# Mutations at the interface of a minibinder against a streptococcal DUF4176 protein

The target was a DUF4176 domain-containing protein from *Streptococcus*. Its chosen site posed a mixed chemical problem: greasy side chains lay beside exposed strand backbone, with charged groups around the edges. A binder had to cover the first, hydrogen-bond with the second and avoid mismatching the third. Every structure and every verdict on binding below was computed, and none was measured.

Target sequence: MKQQLPIGSVVMVKGSSQPLMIVSQFPVTTLDGQTGYFDFGAVILPSGLTGKELIFFNKEDIERLVFVGYVDVTFQDLLQRYDELIADIPYPRLTVPERAGAADEA

Starting binder, 85 residues: GKRIYEATVRMYVQDIEDPGDFELKQERIMHIRAKDDEDALDVIYQIVAIFKVFLVGIDDPNPDKKAVKVKVKLRGKTYYKLVKN

Here is the predicted structure of the unmutated complex.
């Protein structure tokens, strides 16, 4: 079974001390020259969206759930269509690598 | 046909050190589409099951050991269910 969270959910992710509010499902972006998608895009609380940048991460990056967002019929529909929606994304799923020992990163 | 239900849903997680103790983690008003009251409860319980790993903690070493209890207020009635893995 797929695991998912609705928009408005607030989480703590590994390696960050600031809470993140999920505002995007399946965002497509480019990381290190590779175009792909993440499970979630989020904004940092309390300031929220202060520019156009989101923070991207996946379900496995979530350390703790602080707040479950809004569950409505559109979220219910998303859950029912999840596998179809993912299968239609023409890019690979990206992952967030651990930054340990990355002083020479380019 | 299906219609939209409004439910108040309280989600509790079992304390692993005191198994008879459940801590309220979330309370939300949910809106879901369902055929009747019984279907609406099943939809809500299935959605909470999707959250369960996050409610318990995705890094929990024993995620199957903590039960999630769900209290649903739907059309003036209250229902309880233990959501298991």
């Amino acid at each position: 079974m797929k695991q998912q969270l609705p928009i408005g959910s607030v989480v703590m992710v590994k390696g960050s001390s600031q809470p993140l509010m999920i505002v995007s499902q399946f965002p497509v972006t480019t990381l290190d020259g590779q175009t792909g998608y993440f499970d979630f895009g989020a904004v940092i609380l309390p300031s929220g969206l202060t520019g156009k940048e989101l923070i991207f991460f996946n379900k496995e990056d979530i350390e703790r759930l602080v707040f479950v967002g809004y569950v409505d019929v559109t979220f219910q529909d998303l859950l029912q269509r999840y596998d179809e929606l993912i299968a239609d994304i023409p890019y690979p799923r990206l992952t967030v690598p651990e930054r340990a020992g990355a002083a020479d990163e380019a | 046909g299906k219609r939209i239900y409004e439910a108040t849903v309280r989600m509790y997680v079992q304390d692993i050190e005191d198994p008879g103790d459940f801590e309220l983690k979330q309370e939300r008003i949910m809106h879901i589409r369902a055929k009747d009251d019984e279907d609406a409860l099943d939809v809500i319980y299935q959605i909470v099951a999707i959250f369960k790993v996050f409610l318990v903690g995705i890094d929990d070493p024993n995620p199957d050991k903590k039960a999630v209890k769900v209290k649903v207020k739907l059309r003036g009635k209250t229902y309880y269910k233990l959501v298991k893995n």

On the target, L5, V68, V71, F75 and L79 offered nonpolar surface, the stretch from V66 to V73 offered backbone, and K59, E60 and D77 carried charge. The starting binder met this site with strand 2 (Q26 to R33) and helix 1 (V43 to F54). I4 on strand 1 and I58 in a loop added contacts at the margins. This design was the first baseline.

## 1. Q46K

Q46, on binder helix 1, had no steady contact with the target. The mutation replaced a neutral side chain with a positively charged one. The mutant was expected to bind about as well as the baseline, which was kept. K46 also found no steady partner, which fits the small effect.

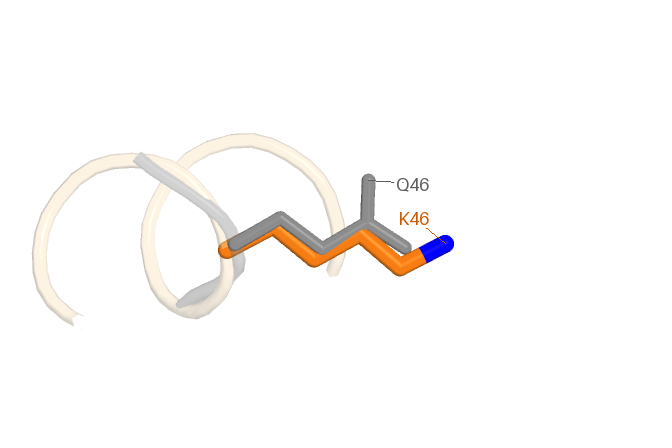
Close-up of Q46K, with the old side chain gray and the new one orange; no target residue is close enough to be drawn. Only one of the repeated predictions is pictured each time, with dashes for its possible hydrogen bonds; the text goes by what most predictions agree on, which may be fewer bonds.

## 2. F22E

F22 sat on binder strand 2, away from any steady target contact. The mutation exchanged an aromatic ring for a negative charge. The predicted effect was neutral, and the baseline stood. E22 made no steady contact either, so the interface had little to register.

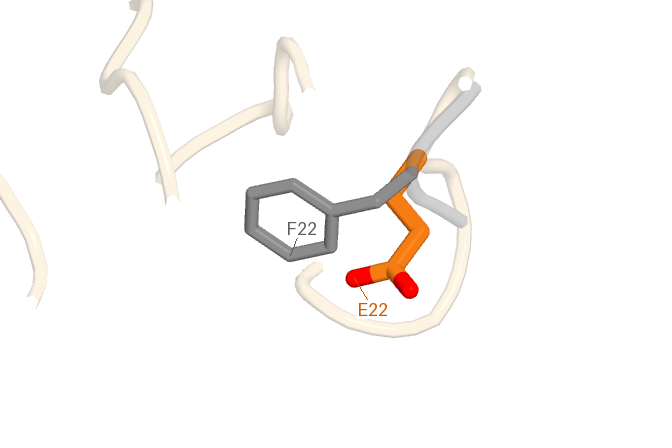
Close-up of F22E; no target residue is close enough to be drawn.

## 3. R33V/I47M/F54M/I58E

This mutant changed four contact residues. R33 packed on target V73, made a backbone hydrogen bond to Q76 and formed a salt bridge with D77. I47 packed on V71, F54 reached Q3, L5, K59, I62 and L65, and I58 lay against I62. The combination was strongly disfavored by the calculation, and the baseline was unchanged. The model gave no trustworthy placement, so the new contacts are unknown. Losing the charge that faced D77 may have contributed, but the four mutations cannot be separated.

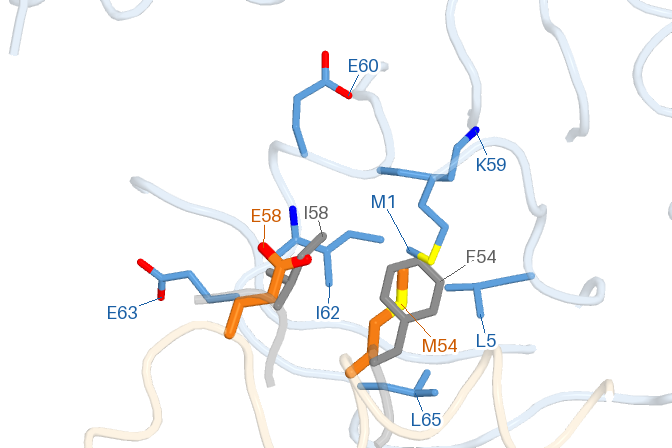
Close-up of F54M and I58E, with target residues including L5, K59, E60, I62 and L65.

## 4. K52F

K52, on helix 1, touched nothing steadily on the target. The mutation traded a charged chain for an aromatic one. The mutant was expected to be a stronger binder, and F52 was carried forward into the new baseline. F52 made no steady target contact itself, so the contacts do not explain the gain.

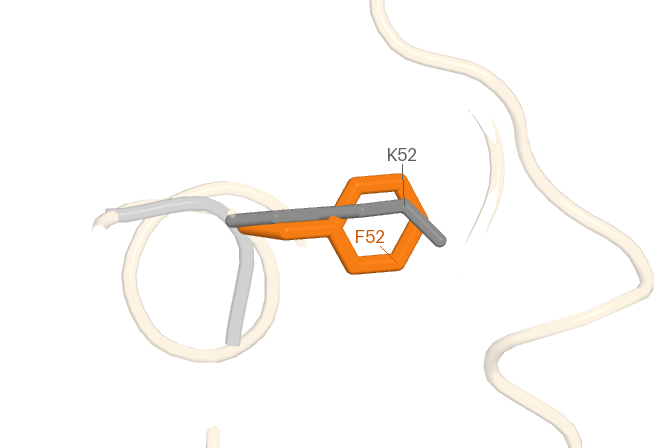
Close-up of K52F; no target residue is close enough to be drawn.

## 5. Q26E

On strand 2, the side chain of Q26 hydrogen-bonded to the backbone of target V66 and V68, and it packed on F67 and V68. The mutation kept a similar size but added a negative charge. It was expected to hurt binding badly, so Q26 stayed. E26 kept the packing and the bond to V68 but lost the one to V66. A likely reason is that a negative charge suits this spot poorly.

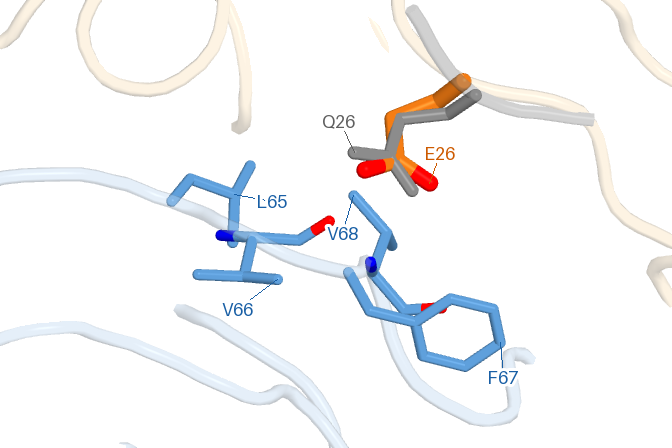
Close-up of Q26E, with target residues L65, V66, F67 and V68.

## 6. R28E

R28, two residues along the same strand, packed on target F67 and V68, and its side chain hydrogen-bonded to the backbone of V68. The mutation reversed its charge. Even so, the calculation saw no real difference, and the baseline kept R28. E28 retained only packing on V68, while neighboring Q26 lost its bond to V66. The contacts do not explain this tolerance. They do suggest that losing the V66 bond was not enough, alone, to account for the Q26E result.

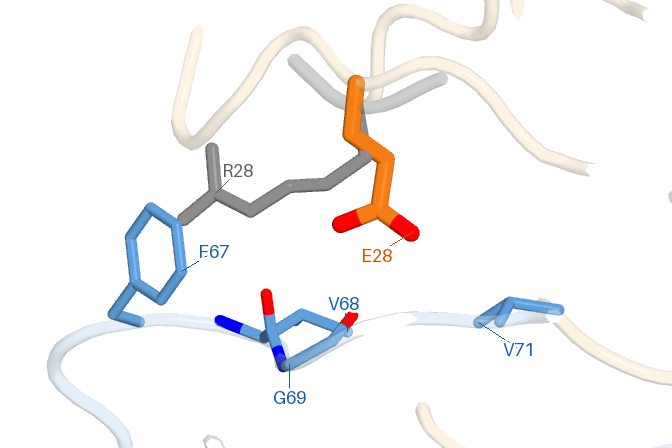
Close-up of R28E, with target residues F67, V68, G69 and V71.

## 7. V53N

V53, on helix 1, made only marginal contact with target Q3. The mutation replaced a nonpolar side chain with a polar amide. Predicted binding was essentially level with the baseline, which kept V53. N53 grazed Q3 in much the same way, so little appears to have been gained or lost.

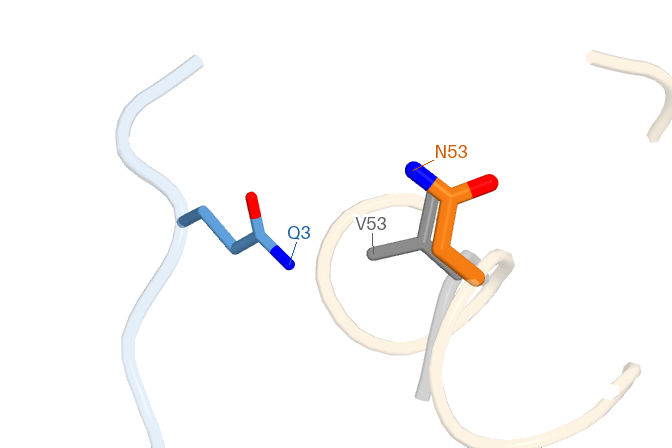
Close-up of V53N, with target residue Q3.

## 8. V43N

V43, near the start of helix 1, packed on target Q76. The mutation again put an amide in place of a nonpolar side chain. The predicted effect was negligible, and V43 remained in the baseline. N43 hydrogen-bonded to Q76 instead of packing on it. One modest contact probably stood in for another, since Q76 is itself polar.

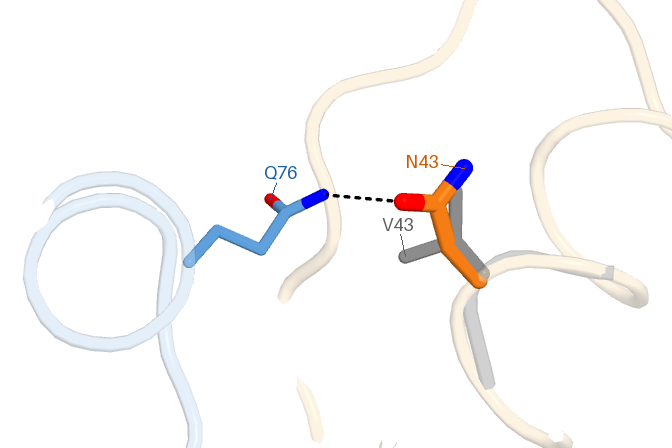
Close-up of V43N, with target residue Q76.

## 9. D21N/V53L/I58V/P63I

Two of these four mutations fell on contact residues: V53 grazed target Q3, and I58 packed on I62. The loop residues D21 and P63 had no steady target contact. Together the changes were favored by the calculation, and all four joined F52 in the new baseline. L53 now packed on Q3, and V58 packed on E63 rather than I62, while N21 and I63 still touched nothing steadily. The longer side chain at 53 may have helped, but the gain belongs to the set.

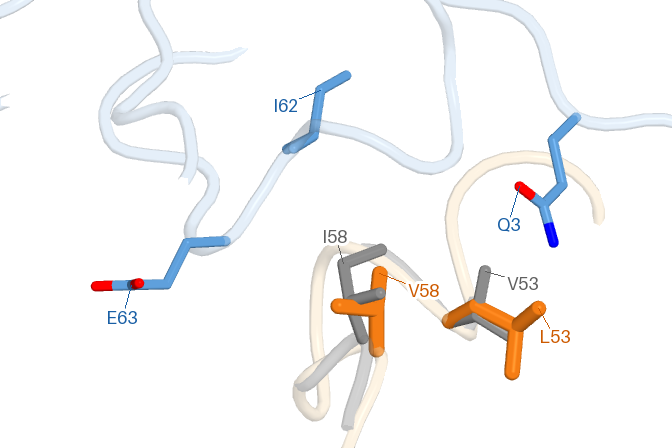
Close-up of I58V and V53L, with target residues Q3, I62 and E63.

## 10. M30R/I47V/F51N/L55N

M30, on strand 2, packed on target V71. On helix 1, I47 packed on V71 and L79, F51 covered L5, P6, V68, V71 and F75, and L55 brushed L65. The mutant was expected to be a far weaker binder, leaving the baseline as it was. No reliable pose emerged from which to read new contacts. Putting polar or charged groups against nonpolar surface is a plausible cause, although the share of each mutation is unknown.

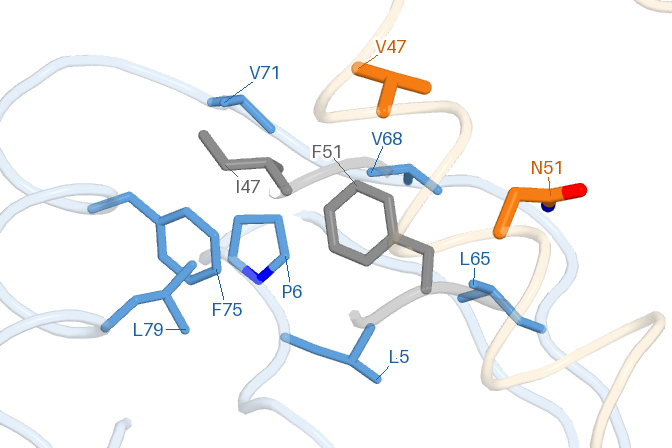
Close-up of F51N and I47V, with target residues including L5, V68, V71, F75 and L79.

## 11. H31R/R33F/F51Q/L55M

H31 hydrogen-bonded to target Y70, packed on Y70 and D72, and paired backbone to backbone with V71 and V73. R33 still held its salt bridge to D77, its backbone bond to Q76 and its packing on V73. F51 covered the same nonpolar patch as before, and L55 brushed L65. Changing all four was predicted to hurt severely, and none was kept. The mutant's position on the target was too uncertain to describe. As in the previous mutant, F51 had given way to a polar amide, which may be part of the reason.

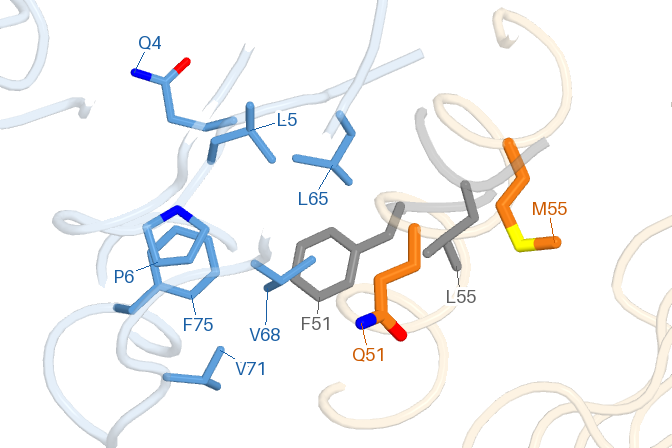
Close-up of F51Q and L55M, with target residues including L5, V68, V71 and F75.

## 12. I47L

I47 packed on target V71 and L79. The mutation kept the side chain nonpolar and of equal size but moved its branch point. The mutant was expected to be a weaker binder, so I47 stayed. L47 packed on F75 and gave up V71 and L79. Side-chain shape, rather than greasiness alone, seems to matter here.

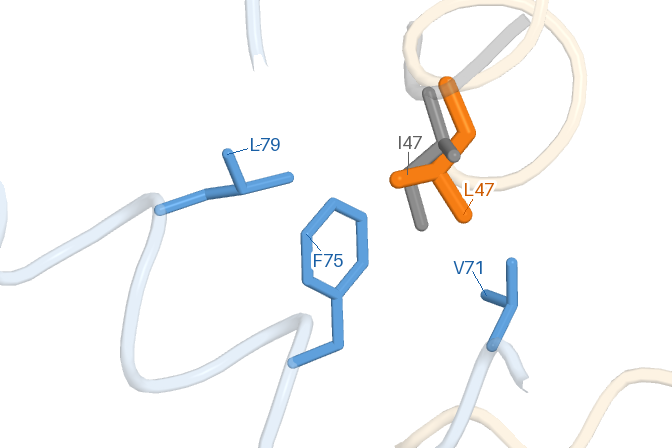
Close-up of I47L, with target residues V71, F75 and L79.

## 13. R33H

R33 combined packing on target V73, a backbone hydrogen bond to Q76 and a salt bridge with D77. The mutation put a shorter, usually neutral ring in its place. The predicted effect was negative, and the baseline retained R33. H33 kept the packing and the backbone bond but not the salt bridge. Loss of the charge pair with D77 is the simplest explanation.

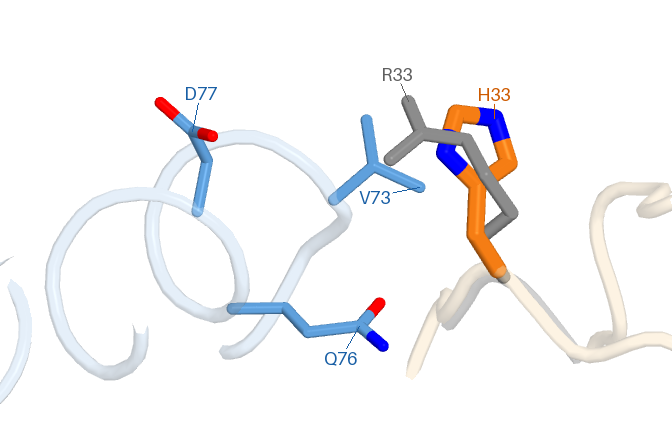
Close-up of R33H, with target residues V73, Q76 and D77.

## 14. I29V

I29, on strand 2, came only lightly against target Y70 and V71. The mutation removed one carbon from a nonpolar side chain. The calculation rated the two designs about equal, and I29 was retained. V29 still grazed V71 but no longer reached Y70, a small loss from a contact that was slight already.

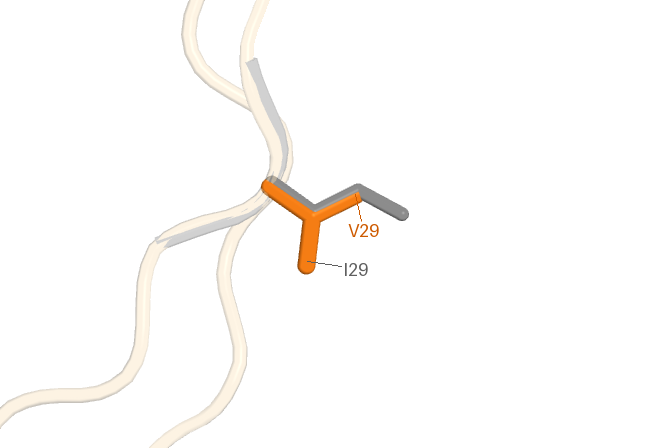
Close-up of I29V; no target residue is close enough to be drawn.

## 15. Q26R/I32T/L53H/V58P

Q26 bonded through its side chain to the backbone of target V66 and V68 and packed on F67 and V68. I32 packed on Q76, L53 on Q3 and V58 on E63. The mutant was expected to bind far more weakly, and the baseline stood. Its predicted pose was too doubtful to supply contacts. Replacing neutral Q26 with a charged residue may have contributed, as Q26E had also fared badly, but the other three changes confound the comparison.

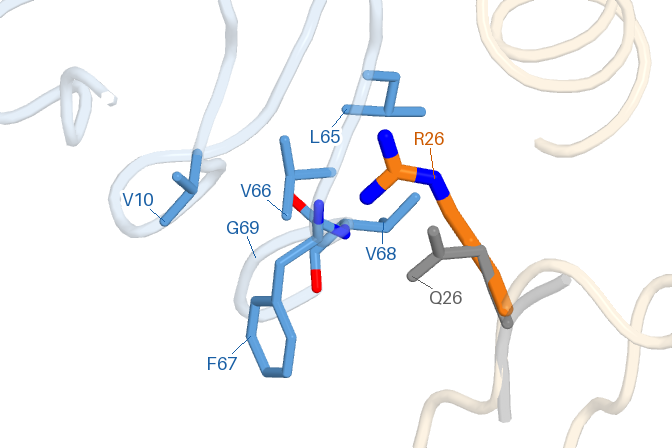
Close-up of Q26R, laid onto the earlier design's pose, with target residues including V66, F67 and V68.

## 16. I4M/R28G/I29T/H31M

I4 packed on target V73. R28 packed on F67 and V68 and bonded through its side chain to the backbone of V68. I29 grazed Y70 and V71, while H31 bonded to Y70, packed on Y70 and D72, and paired its backbone with V71 and V73. The combination was disfavored by the calculation, and no change was carried forward. M4 and T29 kept their contacts, and M31 kept the backbone pairing and D72 but lost Y70. G28 touched nothing steadily, and Q26 lost its bond to V66. New packing by M11 on V68 and by I50 on M1 evidently did not compensate. The lost polar contacts may explain the result, though no single mutation can be blamed.

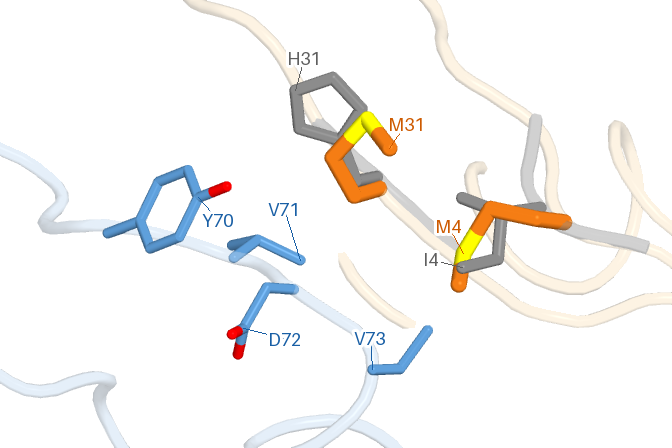
Close-up of H31M and I4M, with target residues Y70, V71, D72 and V73.

## 17. I50S

I50, on helix 1, packed on target Q3, Q4 and L79. The mutation substituted a much smaller, polar side chain. It was expected to help, and S50 entered the new baseline. S50 paired backbone to backbone with Q4 and still packed on L79. Nearby, A49 gained a backbone hydrogen bond to Q3 and packing on M1, and I47 added F75. The smaller side chain may have let the helix sit closer to the target's first residues.

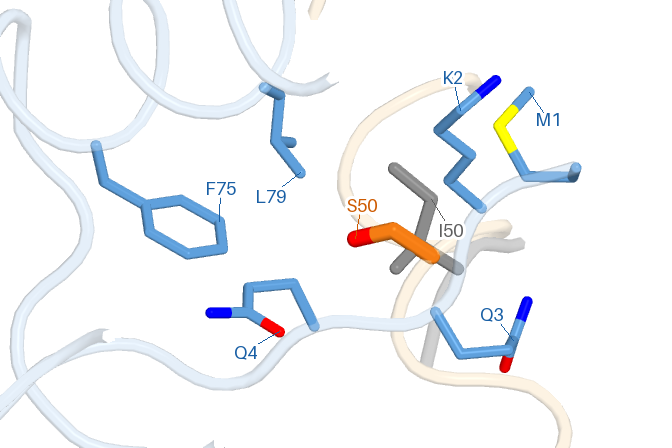
Close-up of I50S, with target residues including M1, Q3, Q4, F75 and L79.

## 18. I47F

I47 now packed on target V71, F75 and L79. The mutation introduced a larger, aromatic side chain. The mutant was expected to be a weaker binder, and I47 was kept. F47 held all three contacts and added Q76, so the contact list does not explain the loss. Crowding by the bulkier ring is one possibility.

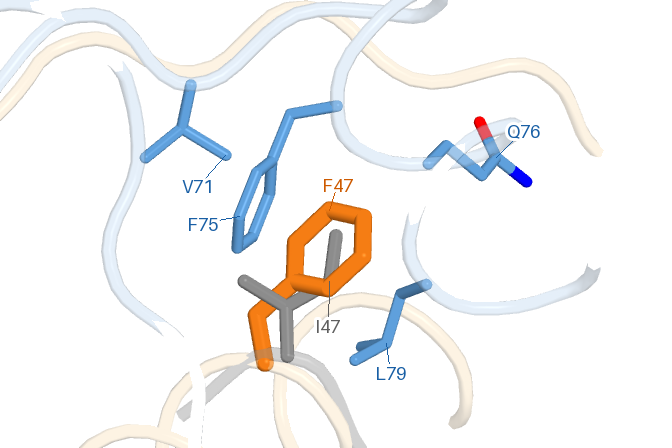
Close-up of I47F, with target residues V71, F75, Q76 and L79.

## The final design

The best design carried K52F, D21N, V53L, I58V, P63I and I50S. It was predicted to be a far stronger binder than the starting design, and its modelled interface was confident.

Final binder: GKRIYEATVRMYVQDIEDPGNFELKQERIMHIRAKDDEDALDVIYQIVASFFLFLVGVDDPNIDKKAVKVKVKLRGKTYYKLVKN

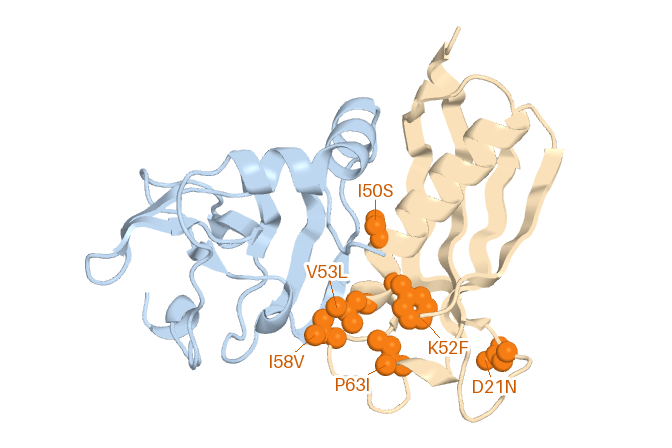
The whole final complex, with the target pale blue, the binder pale orange and the side chains that differ from the start shown as orange spheres.

## What this target wants from a binder

The predictions favored a strand that bonds to the target's backbone and a helix that covers its nonpolar patch. On the strand, position 26 called for a neutral, polar side chain able to bond near V66 and V68; glutamate there was strongly disfavored. Position 33 called for a positive charge facing D77, since histidine lost that pairing and was expected to bind more weakly. H31 supplied contacts to Y70 and backbone pairing, but its replacements were tried only in combinations, so its own worth is unproven.

On the helix, position 47 favored isoleucine over both leucine and phenylalanine, which points to a need for close fit rather than more bulk. F51 covered the broadest nonpolar patch, and both mutants with an amide there did badly, though always alongside other changes. F54 is likewise best left aromatic until it is tested alone. At position 50, small serine was favored over isoleucine, in step with new backbone bonds to Q3 and Q4.

Positions 28, 29, 43 and 53 each tolerated a single mutation, so they offer room to adjust other properties. The gain from K52F is a reminder that a residue without a visible contact can still shift a prediction. The main things to avoid are a negative charge at 26, loss of the positive charge at 33, and, more tentatively, polar groups against the patch formed by L5, V68, V71 and F75.